User: The target is nuclear transport factor 2 from Agaricomycetes: MADEIAKQFVQYYYATFDQNRASLAPLYRPNSALTWEKDQFKGHEAIVEKLTSLPSGVVHQVSTLDAQPSNETVASILVMVTGALVIDDNQPMQFSQTFHLLPDGGSYYIFNDIFRLNLG

The starting design is this minibinder: QELTNREIFEKLLREYERQISLSKDPPIRANARKEVKKQKEAAKNAKNDAQIQILVPLMKFLTVTLKYAVYLERERAERRRRRGRGGGRGRGR

Here is the predicted structure of the unmutated complex.
């Protein structure tokens, strides 16, 4: 269950990020937080503003995906992704990203989002 | 022959609607019905395969999450039935 939800979430997230990232807004809530490298953003408005400020020619290539339940009573899911980020025709950069998904009304939203380039 | 992206999307939407009918949670049903309207409108406005292709990952995600929510409803209902049967009374959550 958690593995399949995480798989479909990641496929949706990066496909949308790479093609129309503003459409990710419904996945974030006022209580959501994004850490992008050293910078932190709180709430769906600040998070979407940050994501849309990034270069437009982005392609995510997923290498690994791991998921597990993050709580015994709440059906929350911790998702970890590693892969390559390609901007325009530049050299691929390795990245890691973690999502913490919380259930809400028959769906999920991103409570926490942590992104880091693996530079070293 | 393989299914087109539009056929895949419509098959997913039918499964999603079937899951709505299985839920007994009014907020889940209401939210899911709103989502069906959104997705039908998006598909109606899609002018080419690329626009439908974008909708397929979203429908896959929405469908698997609703199926899981319905599964959890059933598990909670079964636990309440077992507790009531074994203990002679149920305790609400």
């Amino acid at each position: 269950m958690a593995d399949e939800i995480a798989k479909q979430f990641v496929q949706y997230y990066y496909a949308t990020f790479d093609q129309n990232r503003a459409s990710l807004a419904p996945l974030y809530r006022p209580n959501s937080a994004l850490t992008w490298e050293k910078d932190q953003f709180k709430g769906h408005e600040a998070i979407v503003e940050k994501l849309t400020s990034l270069p437009s020619g982005v392609v995510h290539q997923v290498s690994t995906l791991d998921a597990q339940p993050s709580n015994e009573t709440v059906a929350s899911i911790l998702v970890m992704v590693t892969g390559a980020l390609v901007i325009d025709d530049n050299q691929p950069m390795q990245f890691s990203q973690t999502f913490h998904l919380l259930p809400d009304g028959g769906s999920y939203y991103i409570f926490n989002d942590i992104f880091r380039l693996n530079l070293g | 022959q393989e299914l087109t992206n539009r056929e895949i999307f419509e098959k997913l939407l039918r499964e999603y609607e079937r899951q709505i009918s299985l839920s007994k949670d009014p907020p889940i049903r209401a939210n899911a019905r709103k989502e069906v309207k959104k997705q039908k409108e998006a598909a109606k406005n899609a002018k080419n395969d690329a626009q439908i292709q974008i909708l397929v990952p979203l429908m896959k995600f929405l469908t698997v999450t609703l199926k899981y929510a319905v599964y959890l409803e059933r598990e909670r209902a079964e636990r309440r039935r077992r507790r009531g049967r074994g203990g002679g009374r149920g305790r609400g959550r």

Advisor: All the structures and binding effects that follow are computed by a model, and none has been measured.

User: What happens with isoleucine in place of the binder's Phe61?

Advisor: Predicted binding is much weaker. Phe61, on the binder's third helix, rests against Gln8, Phe9 and Tyr12 in a helix of the target. With isoleucine, the mutant cannot be placed reliably on the target. A shorter, branched side chain probably cannot cover the same surface as a flat ring. The starting design remains the current lead.

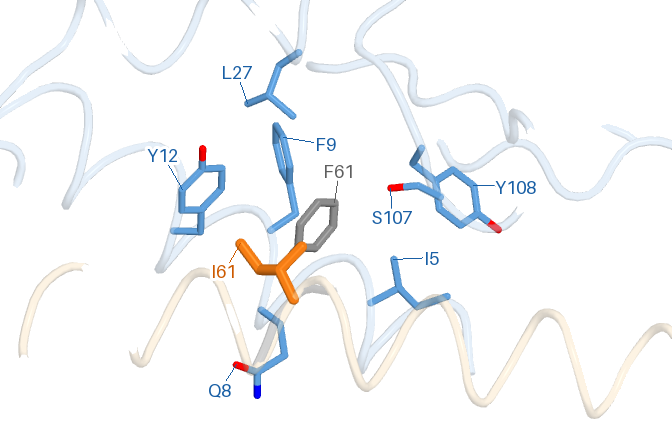
Isoleucine in place of Phe61, overlaid on the earlier design's pose near target Gln8, Phe9 and Tyr12, with the old side chain gray, the new one orange and target residues blue. Each close-up shows one of several predicted models, with close polar atoms joined by dashes; the text goes by what most predictions agree on, which may be fewer bonds.

User: And tyrosine in place of Leu58?

Advisor: Computed binding drops sharply, so leucine stays. Both side chains lie against the target's Tyr12 from the third helix, and the contacts alone don't explain the loss. The larger ring and its hydroxyl may fit poorly in a space that suits leucine.

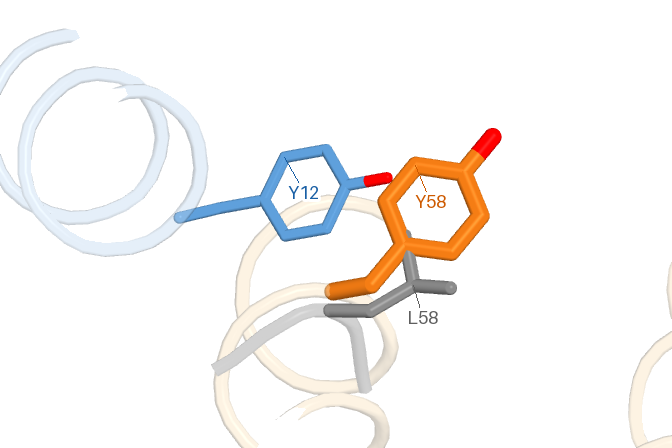
Tyrosine in place of Leu58, with target Tyr12.

User: What about valine in place of Ile54?

Advisor: Predicted binding is essentially unchanged. Ile54, earlier in the same helix, leans on the target's Gln19, while valine, one carbon shorter, only grazes it. That contact seems to contribute little. The current lead keeps isoleucine.

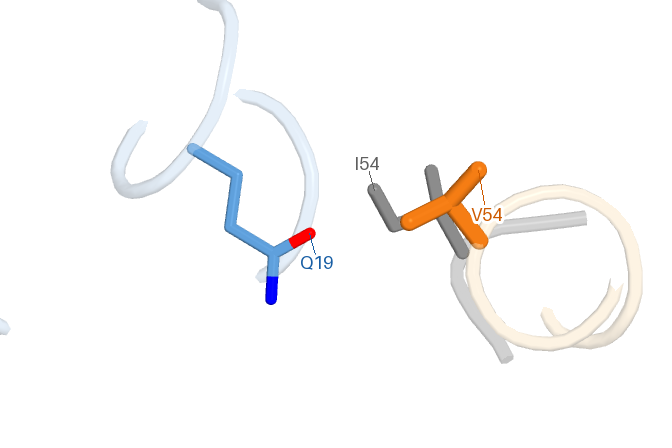
Valine in place of Ile54, with target Gln19.

User: How does histidine in place of Glu35 fare?

Advisor: This mutant is a better predicted binder and becomes the current lead. Position 35 is on the binder's second helix, and neither residue there makes lasting contact with the target. Nearby, however, the binder's Asn31 gains a hydrogen bond to the backbone of Gly105, in a target loop. The benefit may be indirect, with the loss of a negative charge or the change in shape altering how this helix sits.

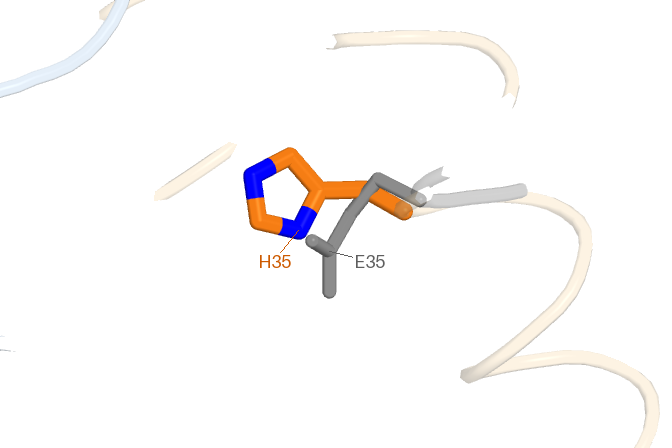
Histidine in place of Glu35, with no target residue close enough to be drawn.

User: With His35 present, what does valine in place of Ile54 do?

Advisor: Again, computed binding hardly moves. In this background even isoleucine only brushes the target's Gln19, as valine does, so there is little to lose there. The mutation is not carried forward.

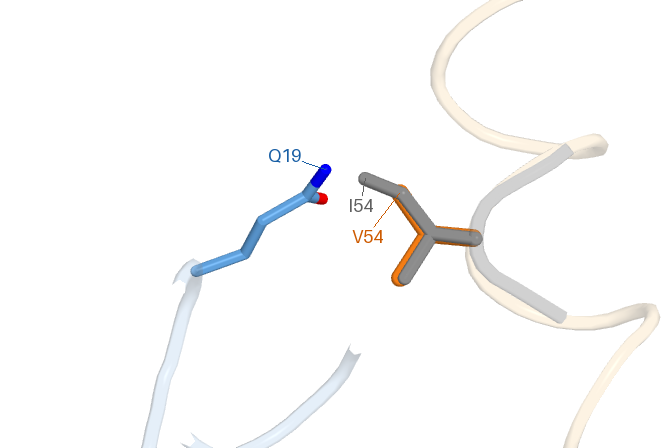
Valine in place of Ile54 in the His35 design, with target Gln19.

User: What about histidine in place of Phe61?

Advisor: It is expected to reduce affinity greatly, and Phe61 stays. Where phenylalanine meets the target's Gln8, Phe9 and Tyr12, histidine leaves the binder without a dependable binding position. Its ring is flat but smaller and polar, which suggests that this patch needs size and hydrophobicity as well as flatness.

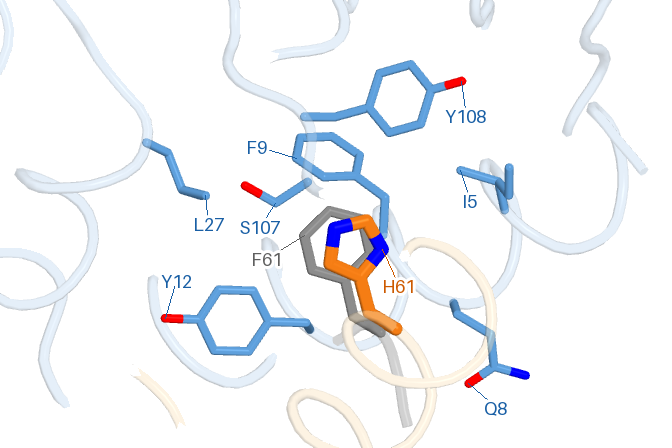
Histidine in place of Phe61, with target residues including Gln8, Phe9 and Tyr12.

User: And phenylalanine in place of Pro57?

Advisor: Predicted binding is stronger, and this mutant takes over as the current lead. Proline, in the third helix, touches only the target's Tyr12, whereas phenylalanine spreads across Gln11, Tyr12 and Ala15. The binder's Ile54 also picks up Tyr12 and Ala15, although Phe61 gives up Tyr12. The ring probably helps by burying more of the target helix, and replacing proline may also steady the binder's own helix by restoring a backbone hydrogen-bond donor.

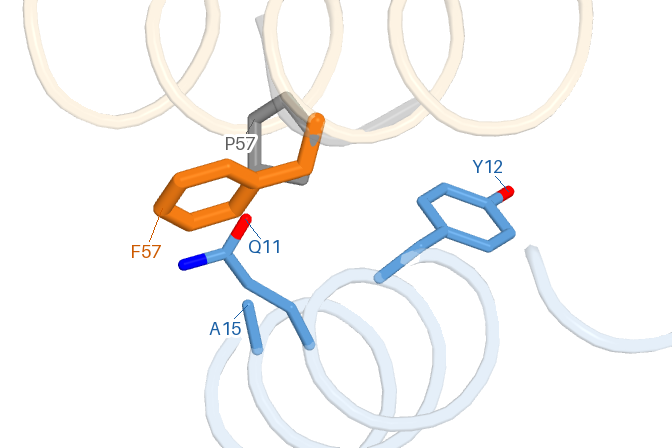
Phenylalanine in place of Pro57, with target Gln11, Tyr12 and Ala15.

User: What comes of asparagine in place of Ala50?

Advisor: There is no real change in predicted binding. Position 50 lies near the start of the third helix, where alanine and asparagine alike only skim the target's Gln19. The added amide apparently finds no useful partner, and alanine is retained.

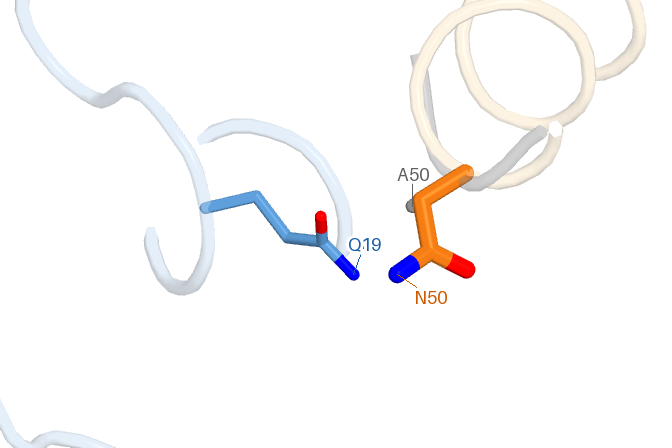
Asparagine in place of Ala50, with target Gln19.

User: How about asparagine in place of Phe61?

Advisor: The mutant is a far poorer predicted binder and is set aside. In the current lead, Phe61 sits against the target's Gln8 and Phe9, but with asparagine no trustworthy arrangement of the pair emerges. A small polar amide is probably a poor substitute beside the nonpolar ring of Phe9.

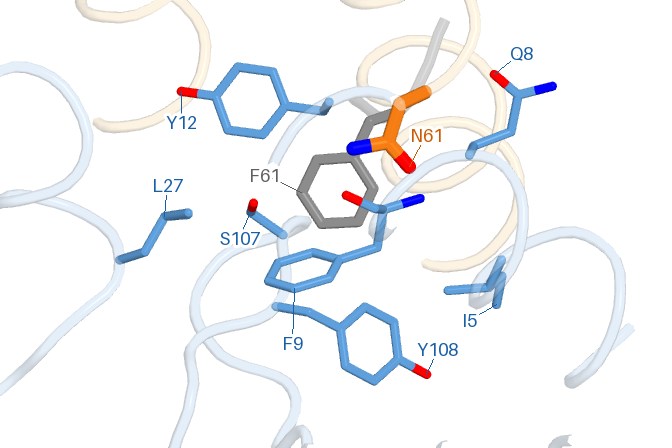
Asparagine in place of Phe61, with target residues including Gln8 and Phe9.

User: What does arginine in place of Lys60 do?

Advisor: Computed binding stays about level. Lys60, on the third helix, lies along the target's Gln8, and arginine does the same. Both are long and positively charged, so they seem interchangeable here. The current lead keeps lysine.

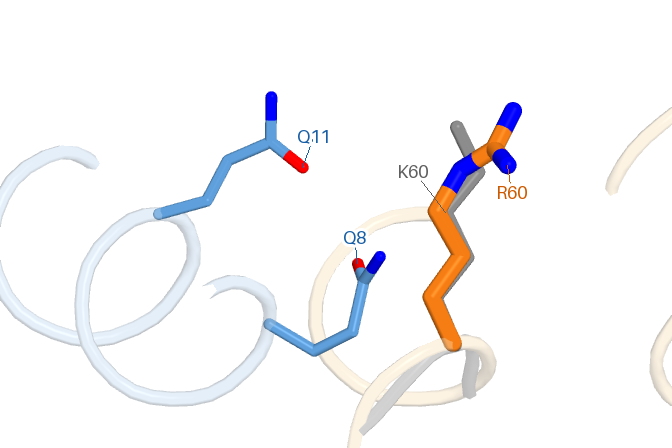
Arginine in place of Lys60, with target Gln8 and Gln11.

User: And valine in place of Ile28?

Advisor: Predicted binding is much the same, and Ile28 remains. From the second helix, either residue rests on the target loop at Gly105 and Gly106. Glycines leave their backbone exposed, and the shorter branched side chain appears to cover it just as well.

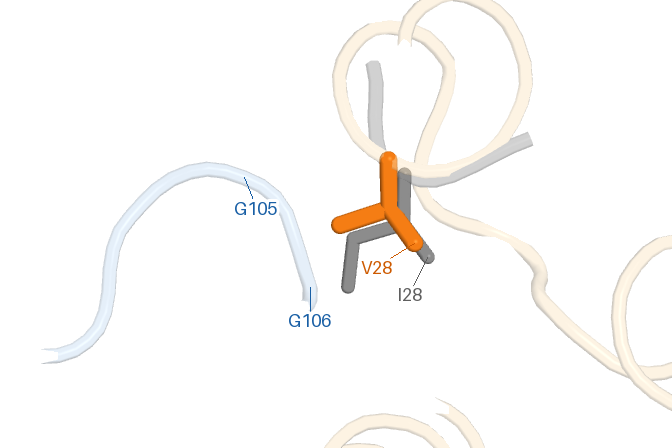
Valine in place of Ile28, with target Gly105 and Gly106.

User: What happens with leucine in place of Thr65?

Advisor: Predicted binding is severely reduced, so the mutation is dropped. Thr65, on the third helix, nestles against the target's Ile5 and the strand residue Tyr108, and forms a hydrogen bond to the backbone of Gly106. With leucine, the modelled complex becomes uncertain. Leucine is bulkier and has no hydroxyl, and it may simply be too large for this spot.

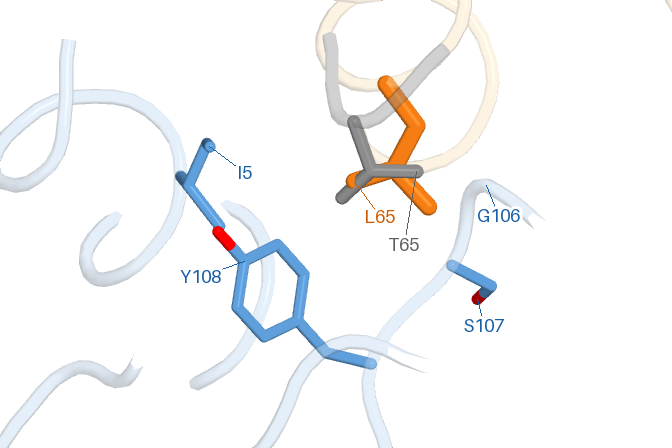
Leucine in place of Thr65, with target Ile5, Gly106, Ser107 and Tyr108.

User: And serine in place of Thr65?

Advisor: Computed binding goes up, making this mutant the current lead. Serine keeps the contact with the target's Tyr108 but loses threonine's contact with Ile5 and its hydrogen bond to Gly106. The binder's Ala69 also comes away from Gly106. In exchange, Phe61 reaches the target's Ile5 and Tyr108, and the backbone of the binder's Leu66 forms a hydrogen bond with that of Gly106.

Removing a methyl group plausibly lets the helix settle into a closer fit. Taken with the leucine result, this suggests that small size matters more here than threonine's own hydrogen bond.

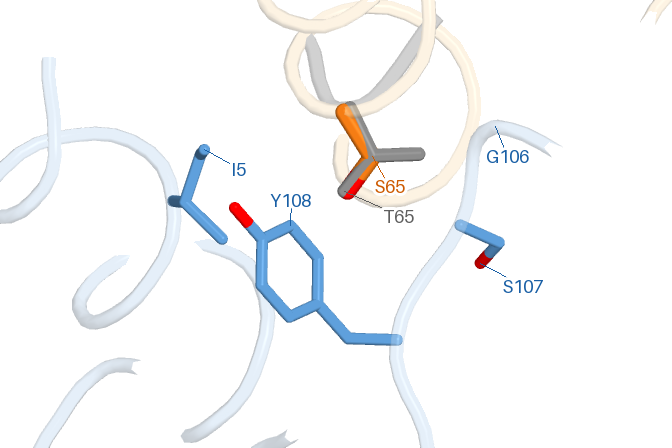
Serine in place of Thr65, with target Ile5, Gly106, Ser107 and Tyr108.

User: What about glutamine in place of Leu66?

Advisor: A large loss of affinity is expected, and Leu66 is kept. Its link to the target is the backbone hydrogen bond with Gly106, which glutamine could also make, so the contacts don't explain why the mutant has no convincing placement. Leucine's hydrophobic side chain may help hold the binder's own helices together.

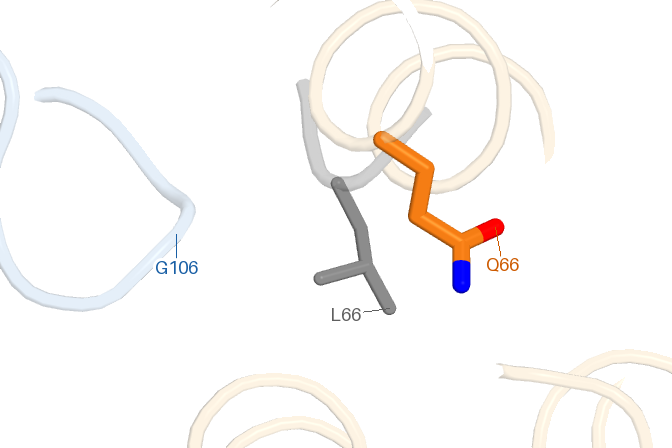
Glutamine in place of Leu66, overlaid on the earlier design's pose, with target Gly106.

User: How does methionine in place of Phe61 fare?

Advisor: Predicted binding falls steeply, leaving the current lead as it is. Phe61 now fits among the target's Ile5, Gln8, Phe9 and Tyr108, and with methionine the binder's position on the target is in doubt. Methionine is hydrophobic but slender and flexible. Together with isoleucine, histidine and asparagine, it points to a need for a large, rigid, nonpolar ring.

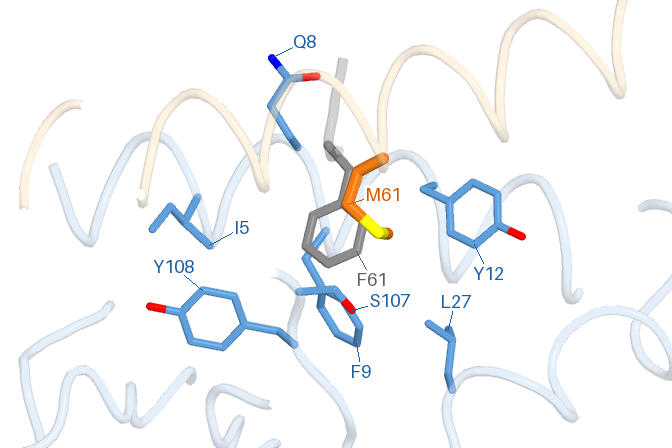
Methionine in place of Phe61, with target residues including Ile5, Gln8, Phe9 and Tyr108.

User: And proline in place of Ala50?

Advisor: Predicted binding is effectively unaltered. Like alanine, proline makes only glancing contact with the target's Gln19. The binder's Ala69 regains its contact with Gly106, without evident benefit. Proline is often tolerated near the start of a helix, which may be why it does no harm. The mutation is not adopted.

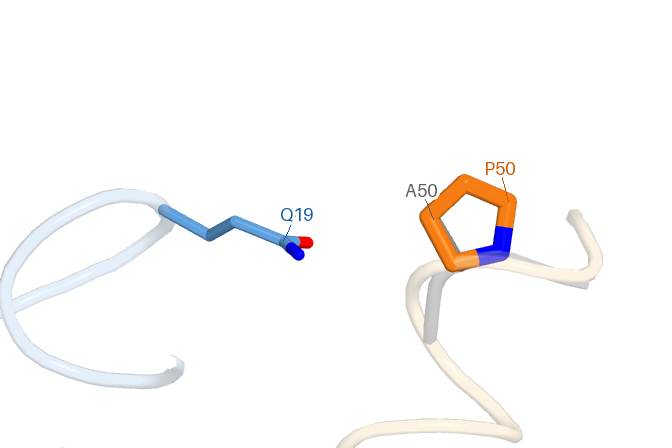
Proline in place of Ala50, with target Gln19.

User: Which design comes out best overall?

Advisor: It is the one with histidine in place of Glu35, phenylalanine in place of Pro57 and serine in place of Thr65. It is a far better predicted binder than the starting design, and its interface is modelled with confidence.

Its sequence is: QELTNREIFEKLLREYERQISLSKDPPIRANARKHVKKQKEAAKNAKNDAQIQILVFLMKFLTVSLKYAVYLERERAERRRRRGRGGGRGRGR

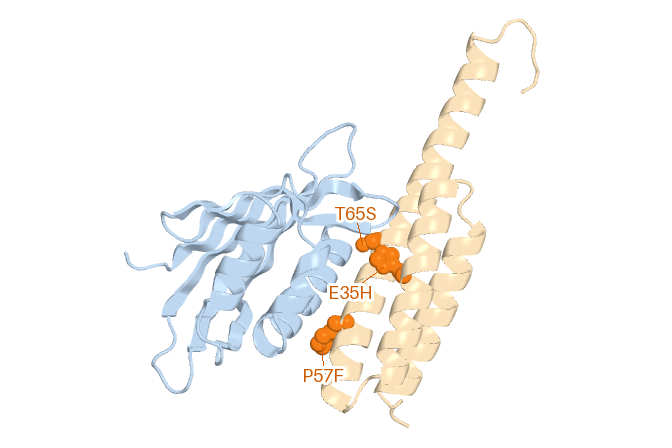
The whole final complex, with the target pale blue, the binder pale orange and the side chains that differ from the start as orange spheres.

User: So what does this target want from a binder?

Advisor: The predictions favor a helix that lays hydrophobic side chains along the target's first helix and fits closely beside Gly106 and Tyr108. On the binder, they favor phenylalanine at 61, against the target's Ile5, Gln8, Phe9 and Tyr108, and another at 57, over Gln11, Tyr12 and Ala15. They also favor leucine at 58 beside Tyr12, a small serine at 65 beside Tyr108, and leucine at 66, whose backbone bonds to Gly106. Histidine is preferred to glutamate at 35, probably for indirect reasons. The binder's Val64 and Tyr68 cover the target around Ile5, though no mutation tests them.

There is more latitude elsewhere on the binder: isoleucine or valine at 28, lysine or arginine at 60, and alanine, asparagine or proline at 50. Valine is also tolerated at 54, at least before Phe57 is introduced. The predictions argue against smaller, polar or flexible replacements for Phe61, extra bulk like tyrosine at 58 or leucine at 65, and a polar residue like glutamine at 66.